The target was an antitoxin Xre/MbcA/ParS-like toxin-binding domain-containing protein from Pseudomonas. Its site was a largely helical surface where aromatic and aliphatic side chains lay beside a cluster of basic residues.

Target sequence: MRPVAKSSGGVLSDRQQSRATASLTYRQRLRHLLHLPTETTDQQIHDLIELGFTSNNVRALIDLGVLNTDLQGRLSSGGHSTADESDYVFRIAHILSLAEIFFGDIEKAIRWLSKPKTQFAGKTPFQMLSTSPGTRRVEELLAQGTEGMTL

Starting minibinder, 69 residues: SMTLKEIRKELQALDKSIKENPEKAEELLDKLMEVQKELAKNEEDKEEQDALADFYFEVLEKIYAAINA

All structures and outcomes here came from computation, and no affinity was measured. Mutations refer to the binder, and residues numbered above 100 belong to the target. Initially, the binder's third helix laid Phe57 against Phe102, Trp112, Leu141 and Leu142, while Asp50 and Asp54 faced Arg111, Lys115 and Lys117. Each variant was built from, and compared with, the best design so far, called the incumbent.

The predicted call on p.Leu39Ala + p.Asp54Phe + p.Glu61Asn was far worse. Asp54 had formed a hydrogen bond to Trp112 and a salt bridge with Lys117, Glu61 had rested on Leu141, and Leu39 had grazed Lys108. The variant could not be placed reliably on the target, and no single mutation could be blamed.

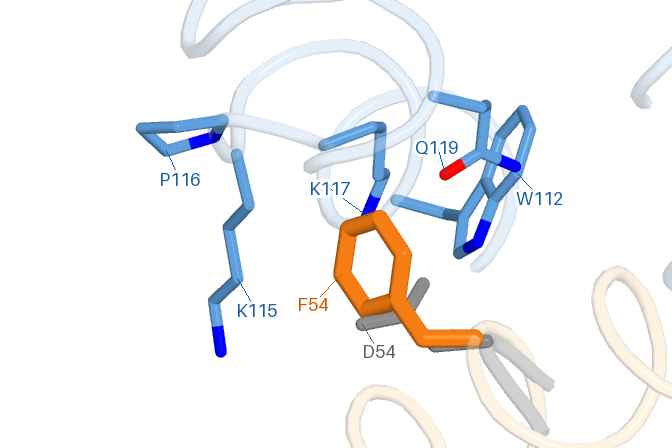
The p.Asp54Phe mutation is overlaid on the earlier pose, with the old side chain gray, the new one orange, and target Trp112, Lys115 and Lys117 blue. Throughout, dashed lines are the polar contacts of just the one model drawn; some don't hold up in repeat predictions, and the text doesn't count them.

The binder was changed by p.Asp54Trp alone, and predicted binding declined steeply. No dependable pose emerged. A bulky indole cannot replace a carboxylate's bonds to Trp112 and Lys117, which suggested that this position needed a small, acidic side chain.

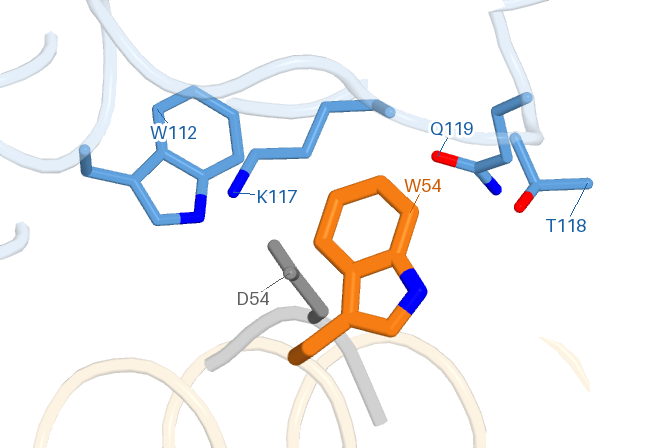
The p.Asp54Trp mutation is shown with target Trp112, Lys117 and Gln119.

For p.Lys46Arg + p.Phe57Asp, the computed verdict was a severely impaired binder. Its placement was uncertain. The first mutation kept a positive charge where Lys46 had approached Arg111, while the second put a charge where Phe57 had filled the hydrophobic patch. The latter seemed the likelier cause, although it was not isolated.

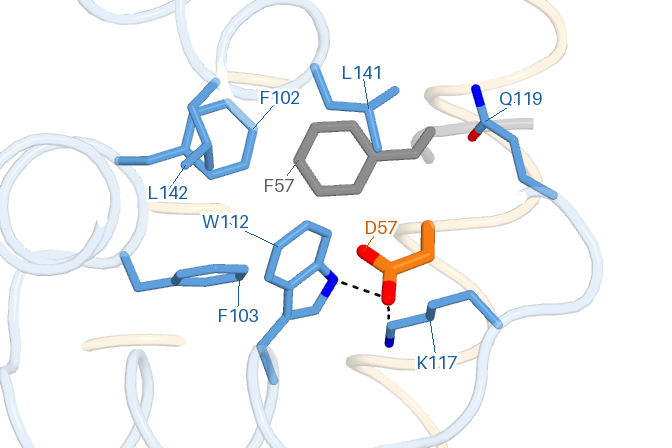
The p.Phe57Asp mutation is shown with target Phe102, Trp112, Leu141 and Leu142.

The call on p.Ala40Glu + p.Phe57Leu was far worse predicted binding. Ala40 had hydrogen-bonded to Lys108 through its backbone, but the variant gave no credible complex for comparison. Leucine may have been too small to span the patch that Phe57 covered, though the new glutamate could also have contributed.

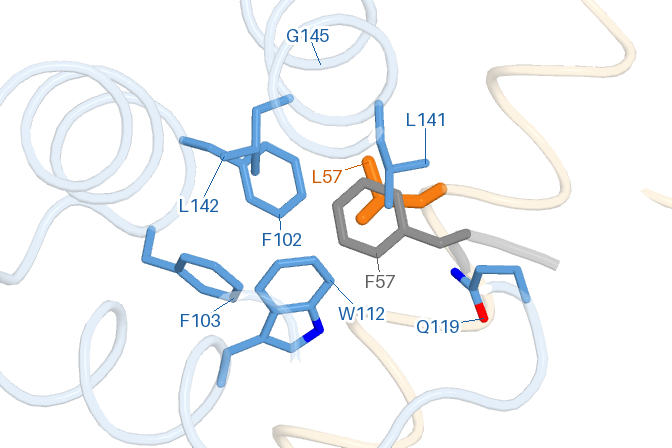
The p.Phe57Leu mutation appears among target Phe102, Trp112, Leu141 and Leu142.

Introducing p.Asp50Phe left predicted binding about unchanged. Asp50 had formed salt bridges with Arg111 and Lys115, whereas the ring lay against both, plus Lys108 and Trp112. Binder Asp45 and Glu47 now paired with Arg111, so new packing and substitute salt bridges plausibly offset the loss. The starting design remained the incumbent.

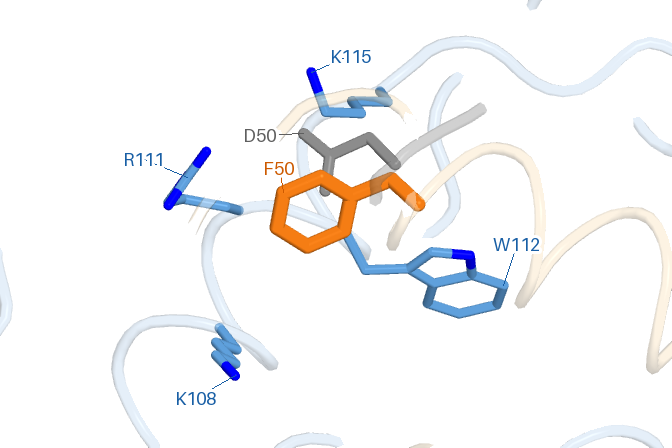
The p.Asp50Phe mutation is shown with target Lys108, Arg111, Trp112 and Lys115.

For p.Met33Arg + p.Gln36Tyr, the modelled verdict was an improved binder, which became the incumbent. Met33 had leaned on Gly145 and Glu147; Arg33 hydrogen-bonded to the Glu147 backbone, despite approaching the like charge of target Arg15. Tyr36 stayed against Phe102 but lacked the glutamine's hydrogen bond to that residue's backbone. Elsewhere, binder Phe57, Glu58 and Glu61 gained contacts with Gln119, while hydrogen bonds to Lys108 and Arg111 were lost. Neither mutation could be credited alone.

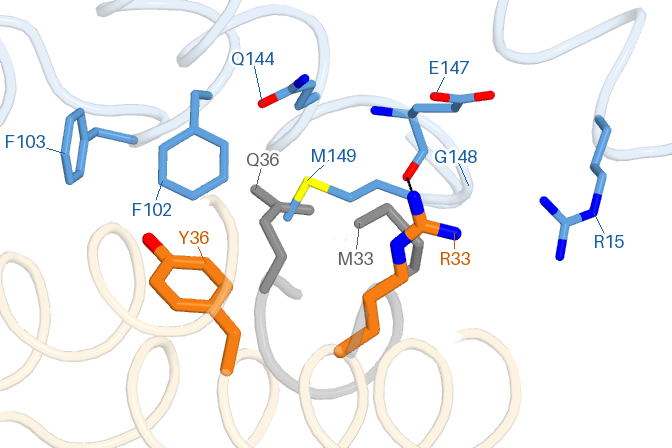
The p.Met33Arg + p.Gln36Tyr pair is shown with target Arg15, Phe102 and Glu147.

The predicted call on p.Leu60Ile was worse. Both isomers touched Gln144, but binder Glu58 and Glu61 lost interactions with Gln119, while Tyr56 gained contact with Gly145 and Glu61 with Leu141. Branching nearer the backbone may have altered how the helix sat.

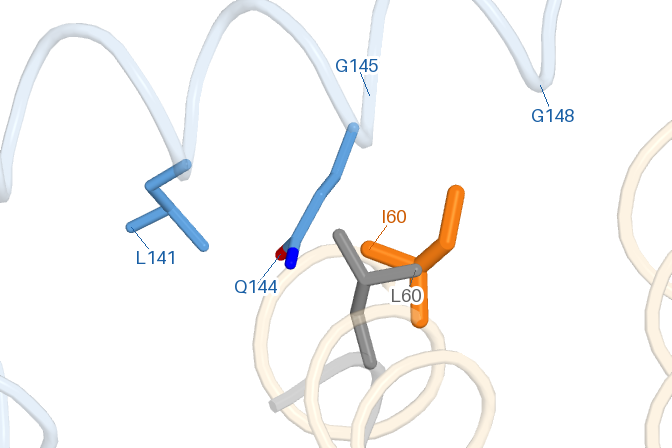
The p.Leu60Ile mutation appears beside target Leu141, Gln144 and Gly145.

The binder received p.Lys46Ala + p.Phe57Met, and expected binding fell sharply. No reliable pose was found, even though alanine removed a positive charge near Arg111. Flexible methionine probably substituted poorly for the ring against Phe102, Trp112 and Leu141, but the second change again prevented a firm attribution.

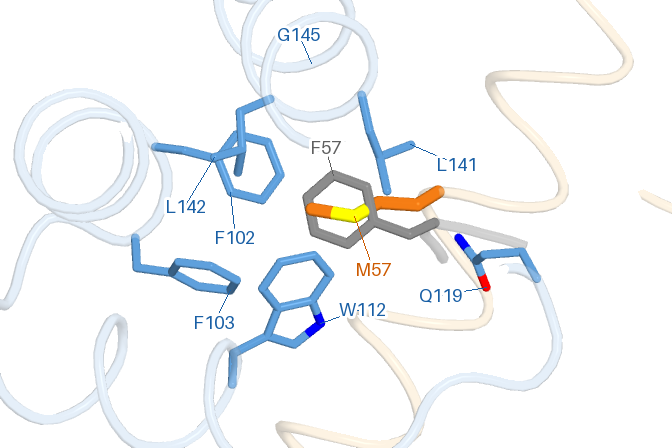
The p.Phe57Met mutation is shown with target Phe102, Trp112 and Leu141.

For p.Tyr56Phe, the computed verdict was an improved binder, and the mutation was carried forward. Both rings rested on Phe102, so the contacts did not explain the gain. Removing the hydroxyl may have suited these nonpolar surroundings.

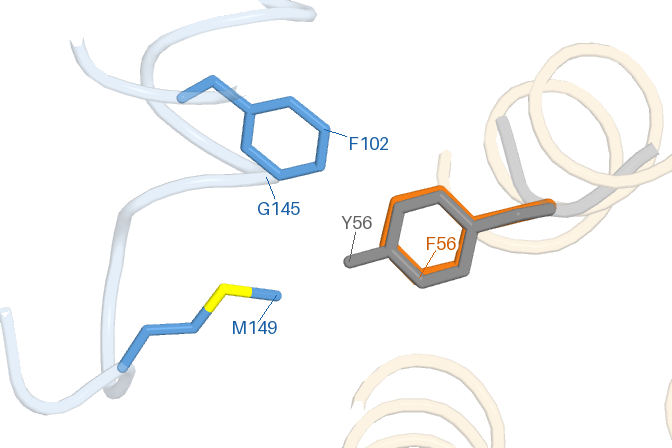
The p.Tyr56Phe mutation appears with target Phe102, Gly145 and Met149.

On this incumbent, the predicted call on p.Asp50Phe was worse. Salt bridges to Arg111 and Lys115 gave way to ring contacts with those residues and Trp112, and binder Glu47 again paired with Arg111. This time, Phe57 and Glu58 lost contacts with Gln119 that the starting design had lacked, possibly explaining why a formerly neutral exchange carried a cost.

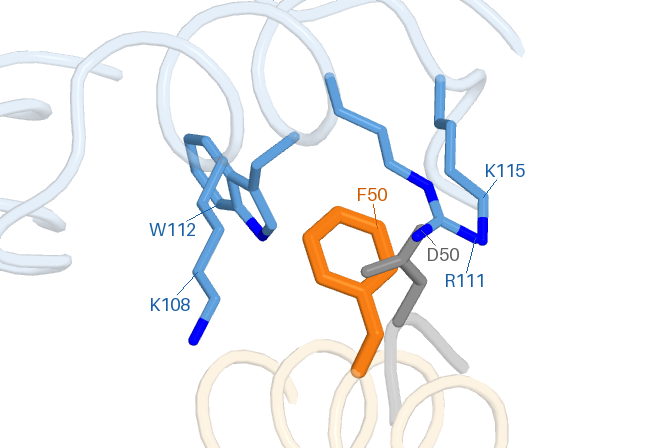
The p.Asp50Phe mutation is drawn among target Lys108, Arg111, Trp112 and Lys115.

The binder was changed by p.Glu43Gln + p.Asp50Phe, with a large decline in predicted binding. Glu43, in a loop, had only skimmed Lys108, whereas Gln43 hydrogen-bonded to it. Phe50 gave up the aspartate's salt bridges and touched Lys108 and Arg111, but not Trp112. Since p.Asp50Phe alone had cost less, neutralizing Glu43 appeared harmful despite the new bond, perhaps by weakening attraction to the basic cluster.

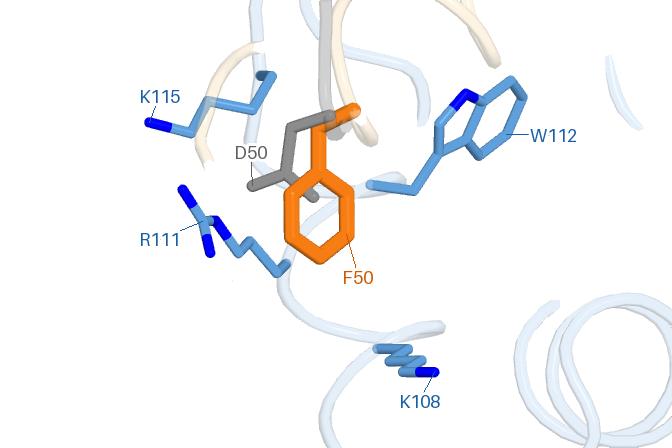
The p.Asp50Phe mutation of this pair is shown with target Lys108, Arg111, Trp112 and Lys115.

For p.Arg33Glu + p.Phe56Leu + p.Glu58Leu, the modelled verdict was a greatly impaired binder. Position 33 traded its bond to the Glu147 backbone for a salt bridge with target Arg2 and contact with Met149. Leu56 scarcely reached Phe102, and Leu58 stayed against Gln119 without the glutamate's hydrogen bond to Thr118. The lost aromatic packing and polar bonds may together have outweighed the new charge pair.

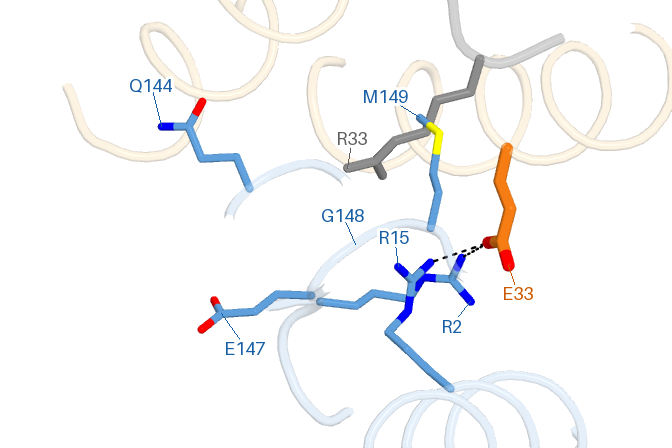
The p.Arg33Glu mutation is shown with target Arg2, Arg15, Glu147 and Met149.

The call on p.Arg33Asn + p.Lys46Asp + p.Tyr64Asn was far worse predicted binding. Asn33 touched Met149 instead of bonding to Glu147, Asp46 turned a like-charge approach to Arg111 into a salt bridge, and Asn64 replaced ring contact with Gln144 by a hydrogen bond. The binder adopted a different pose, so these locally attractive bonds were not simply additions to the old interface.

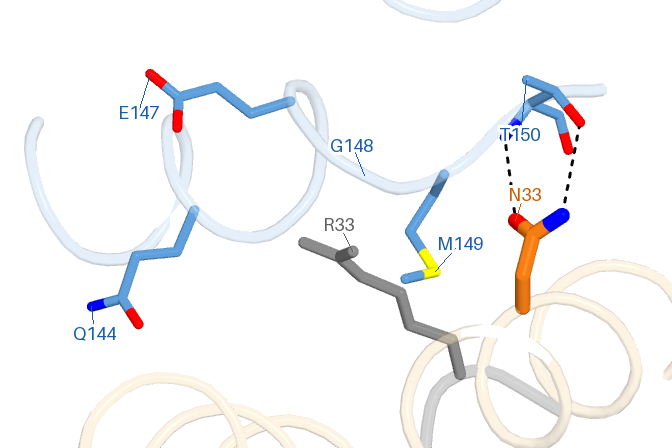
The p.Arg33Asn mutation appears with target Gln144, Glu147 and Met149.

The binder received p.Tyr36Gln + p.Gln49Tyr + p.Asp50Phe, and predicted binding improved, making this variant the incumbent. The restored Gln36 regained its hydrogen bond to the Phe102 backbone. Gln49 had lacked a stable partner, whereas Tyr49 lay against Phe103 and Lys108. Phe50 exchanged salt bridges for packing against Lys108, Arg111, Trp112 and Lys115. The pose shifted, and Arg33 moved its hydrogen bond from the backbone of Glu147 to that of Gln144. Lysine and arginine have long nonpolar stems that rings can cover, but Phe50 had not helped alone, so any benefit from it probably depended on the accompanying mutations.

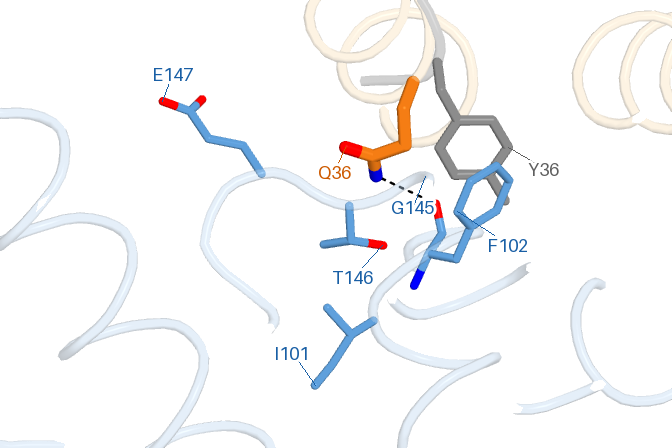
The p.Tyr36Gln mutation is shown with target Ile101, Phe102 and Gly145, with the old binder overlaid on the new pose.

For p.Phe56Ala + p.Leu60Glu, the computed verdict was a severely impaired binder. Phe56 had covered Phe102 and Gly145, and Leu60 had met Leu141, Gln144 and Gly145. The variant had no trustworthy pose, plausibly because it removed a ring and added a charge along one nonpolar face.

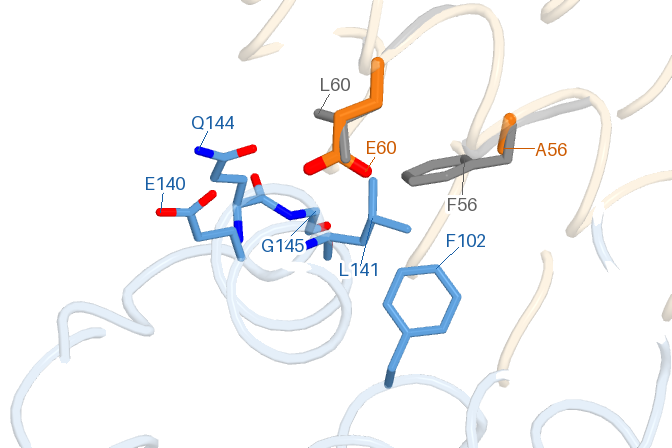
The p.Phe56Ala + p.Leu60Glu pair is overlaid on the earlier pose beside target Phe102, Leu141, Gln144 and Gly145.

The predicted call on p.Glu43Asp was no appreciable difference, and the incumbent stayed. Both acids made only marginal contact with Lys108. Taken with the glutamine variant, this suggested that charge mattered more than length here.

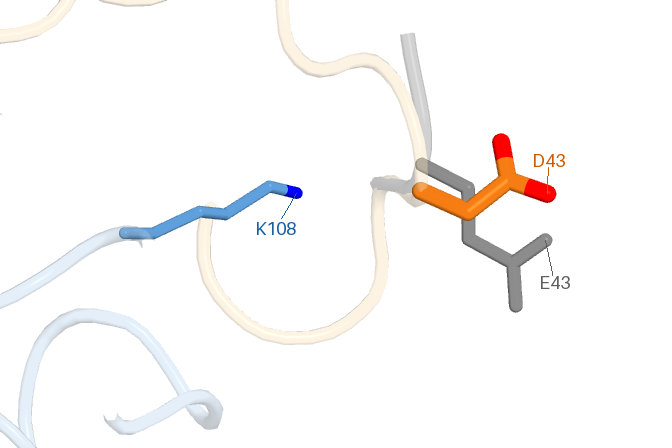
The p.Glu43Asp mutation is shown with target Lys108.

Introducing p.Leu39Tyr caused a large decline in expected binding. Leu39 had touched Phe102; tyrosine also reached Phe103, while binder Lys37 lost its packing against Glu147. The larger ring may have displaced the second helix, but the contacts did not explain the size of the drop.

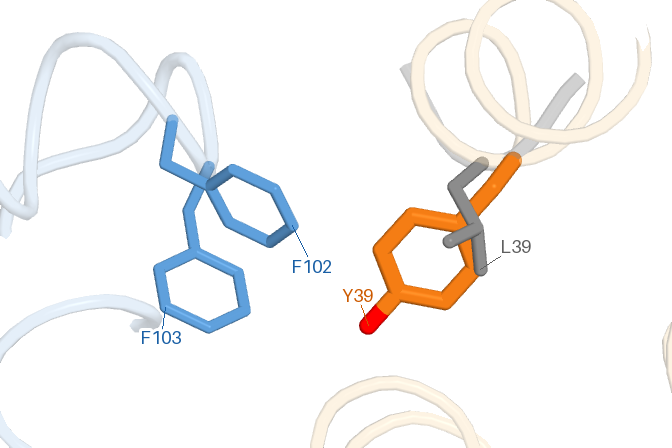
The p.Leu39Tyr mutation is shown with target Phe102 and Phe103, with the old binder overlaid on the new pose.

The best design overall carried p.Met33Arg + p.Gln49Tyr + p.Asp50Phe + p.Tyr56Phe, position 36 having returned to glutamine. It was predicted to bind far better than the starting design, through a confidently modelled interface.

Final sequence: SMTLKEIRKELQALDKSIKENPEKAEELLDKLREVQKELAKNEEDKEEYFALADFFFEVLEKIYAAINA

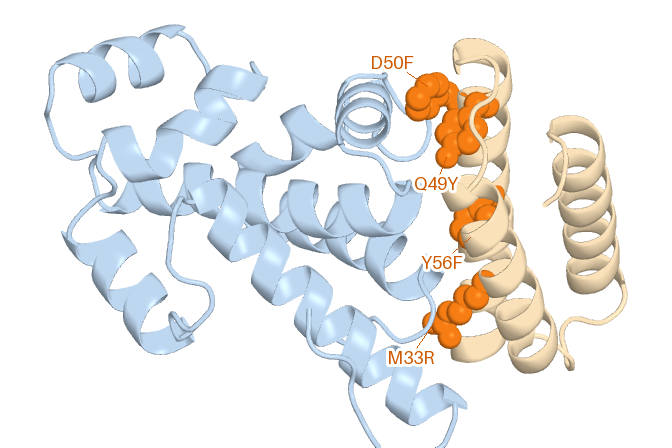
The whole final complex is shown with the target pale blue, the binder pale orange, and side chains that differ from the start as orange spheres.

The predictions favored a binder whose third helix presented a hydrophobic face to target Phe102, Phe103, Trp112, Leu141 and Leu142, with phenylalanine at 56 and 57 and leucine at 60. Every variant replacing Phe57 fared far worse, although each carried another mutation. Toward the basic cluster, they favored Asp54 bonded to Trp112 and Lys117, and an acid at 43. Rings at 49 and 50 were favored when introduced together with Gln36, with Glu47 supplying salt bridges to Arg111 and Lys115. On the second helix, the preferred design used Arg33 and Gln36 to hydrogen-bond to the target backbone. The predictions disfavored aromatic bulk at 39 or 54, isoleucine at 60, and combinations that shrank or charged the hydrophobic face, and a new salt bridge or hydrogen bond did not by itself ensure better predicted binding.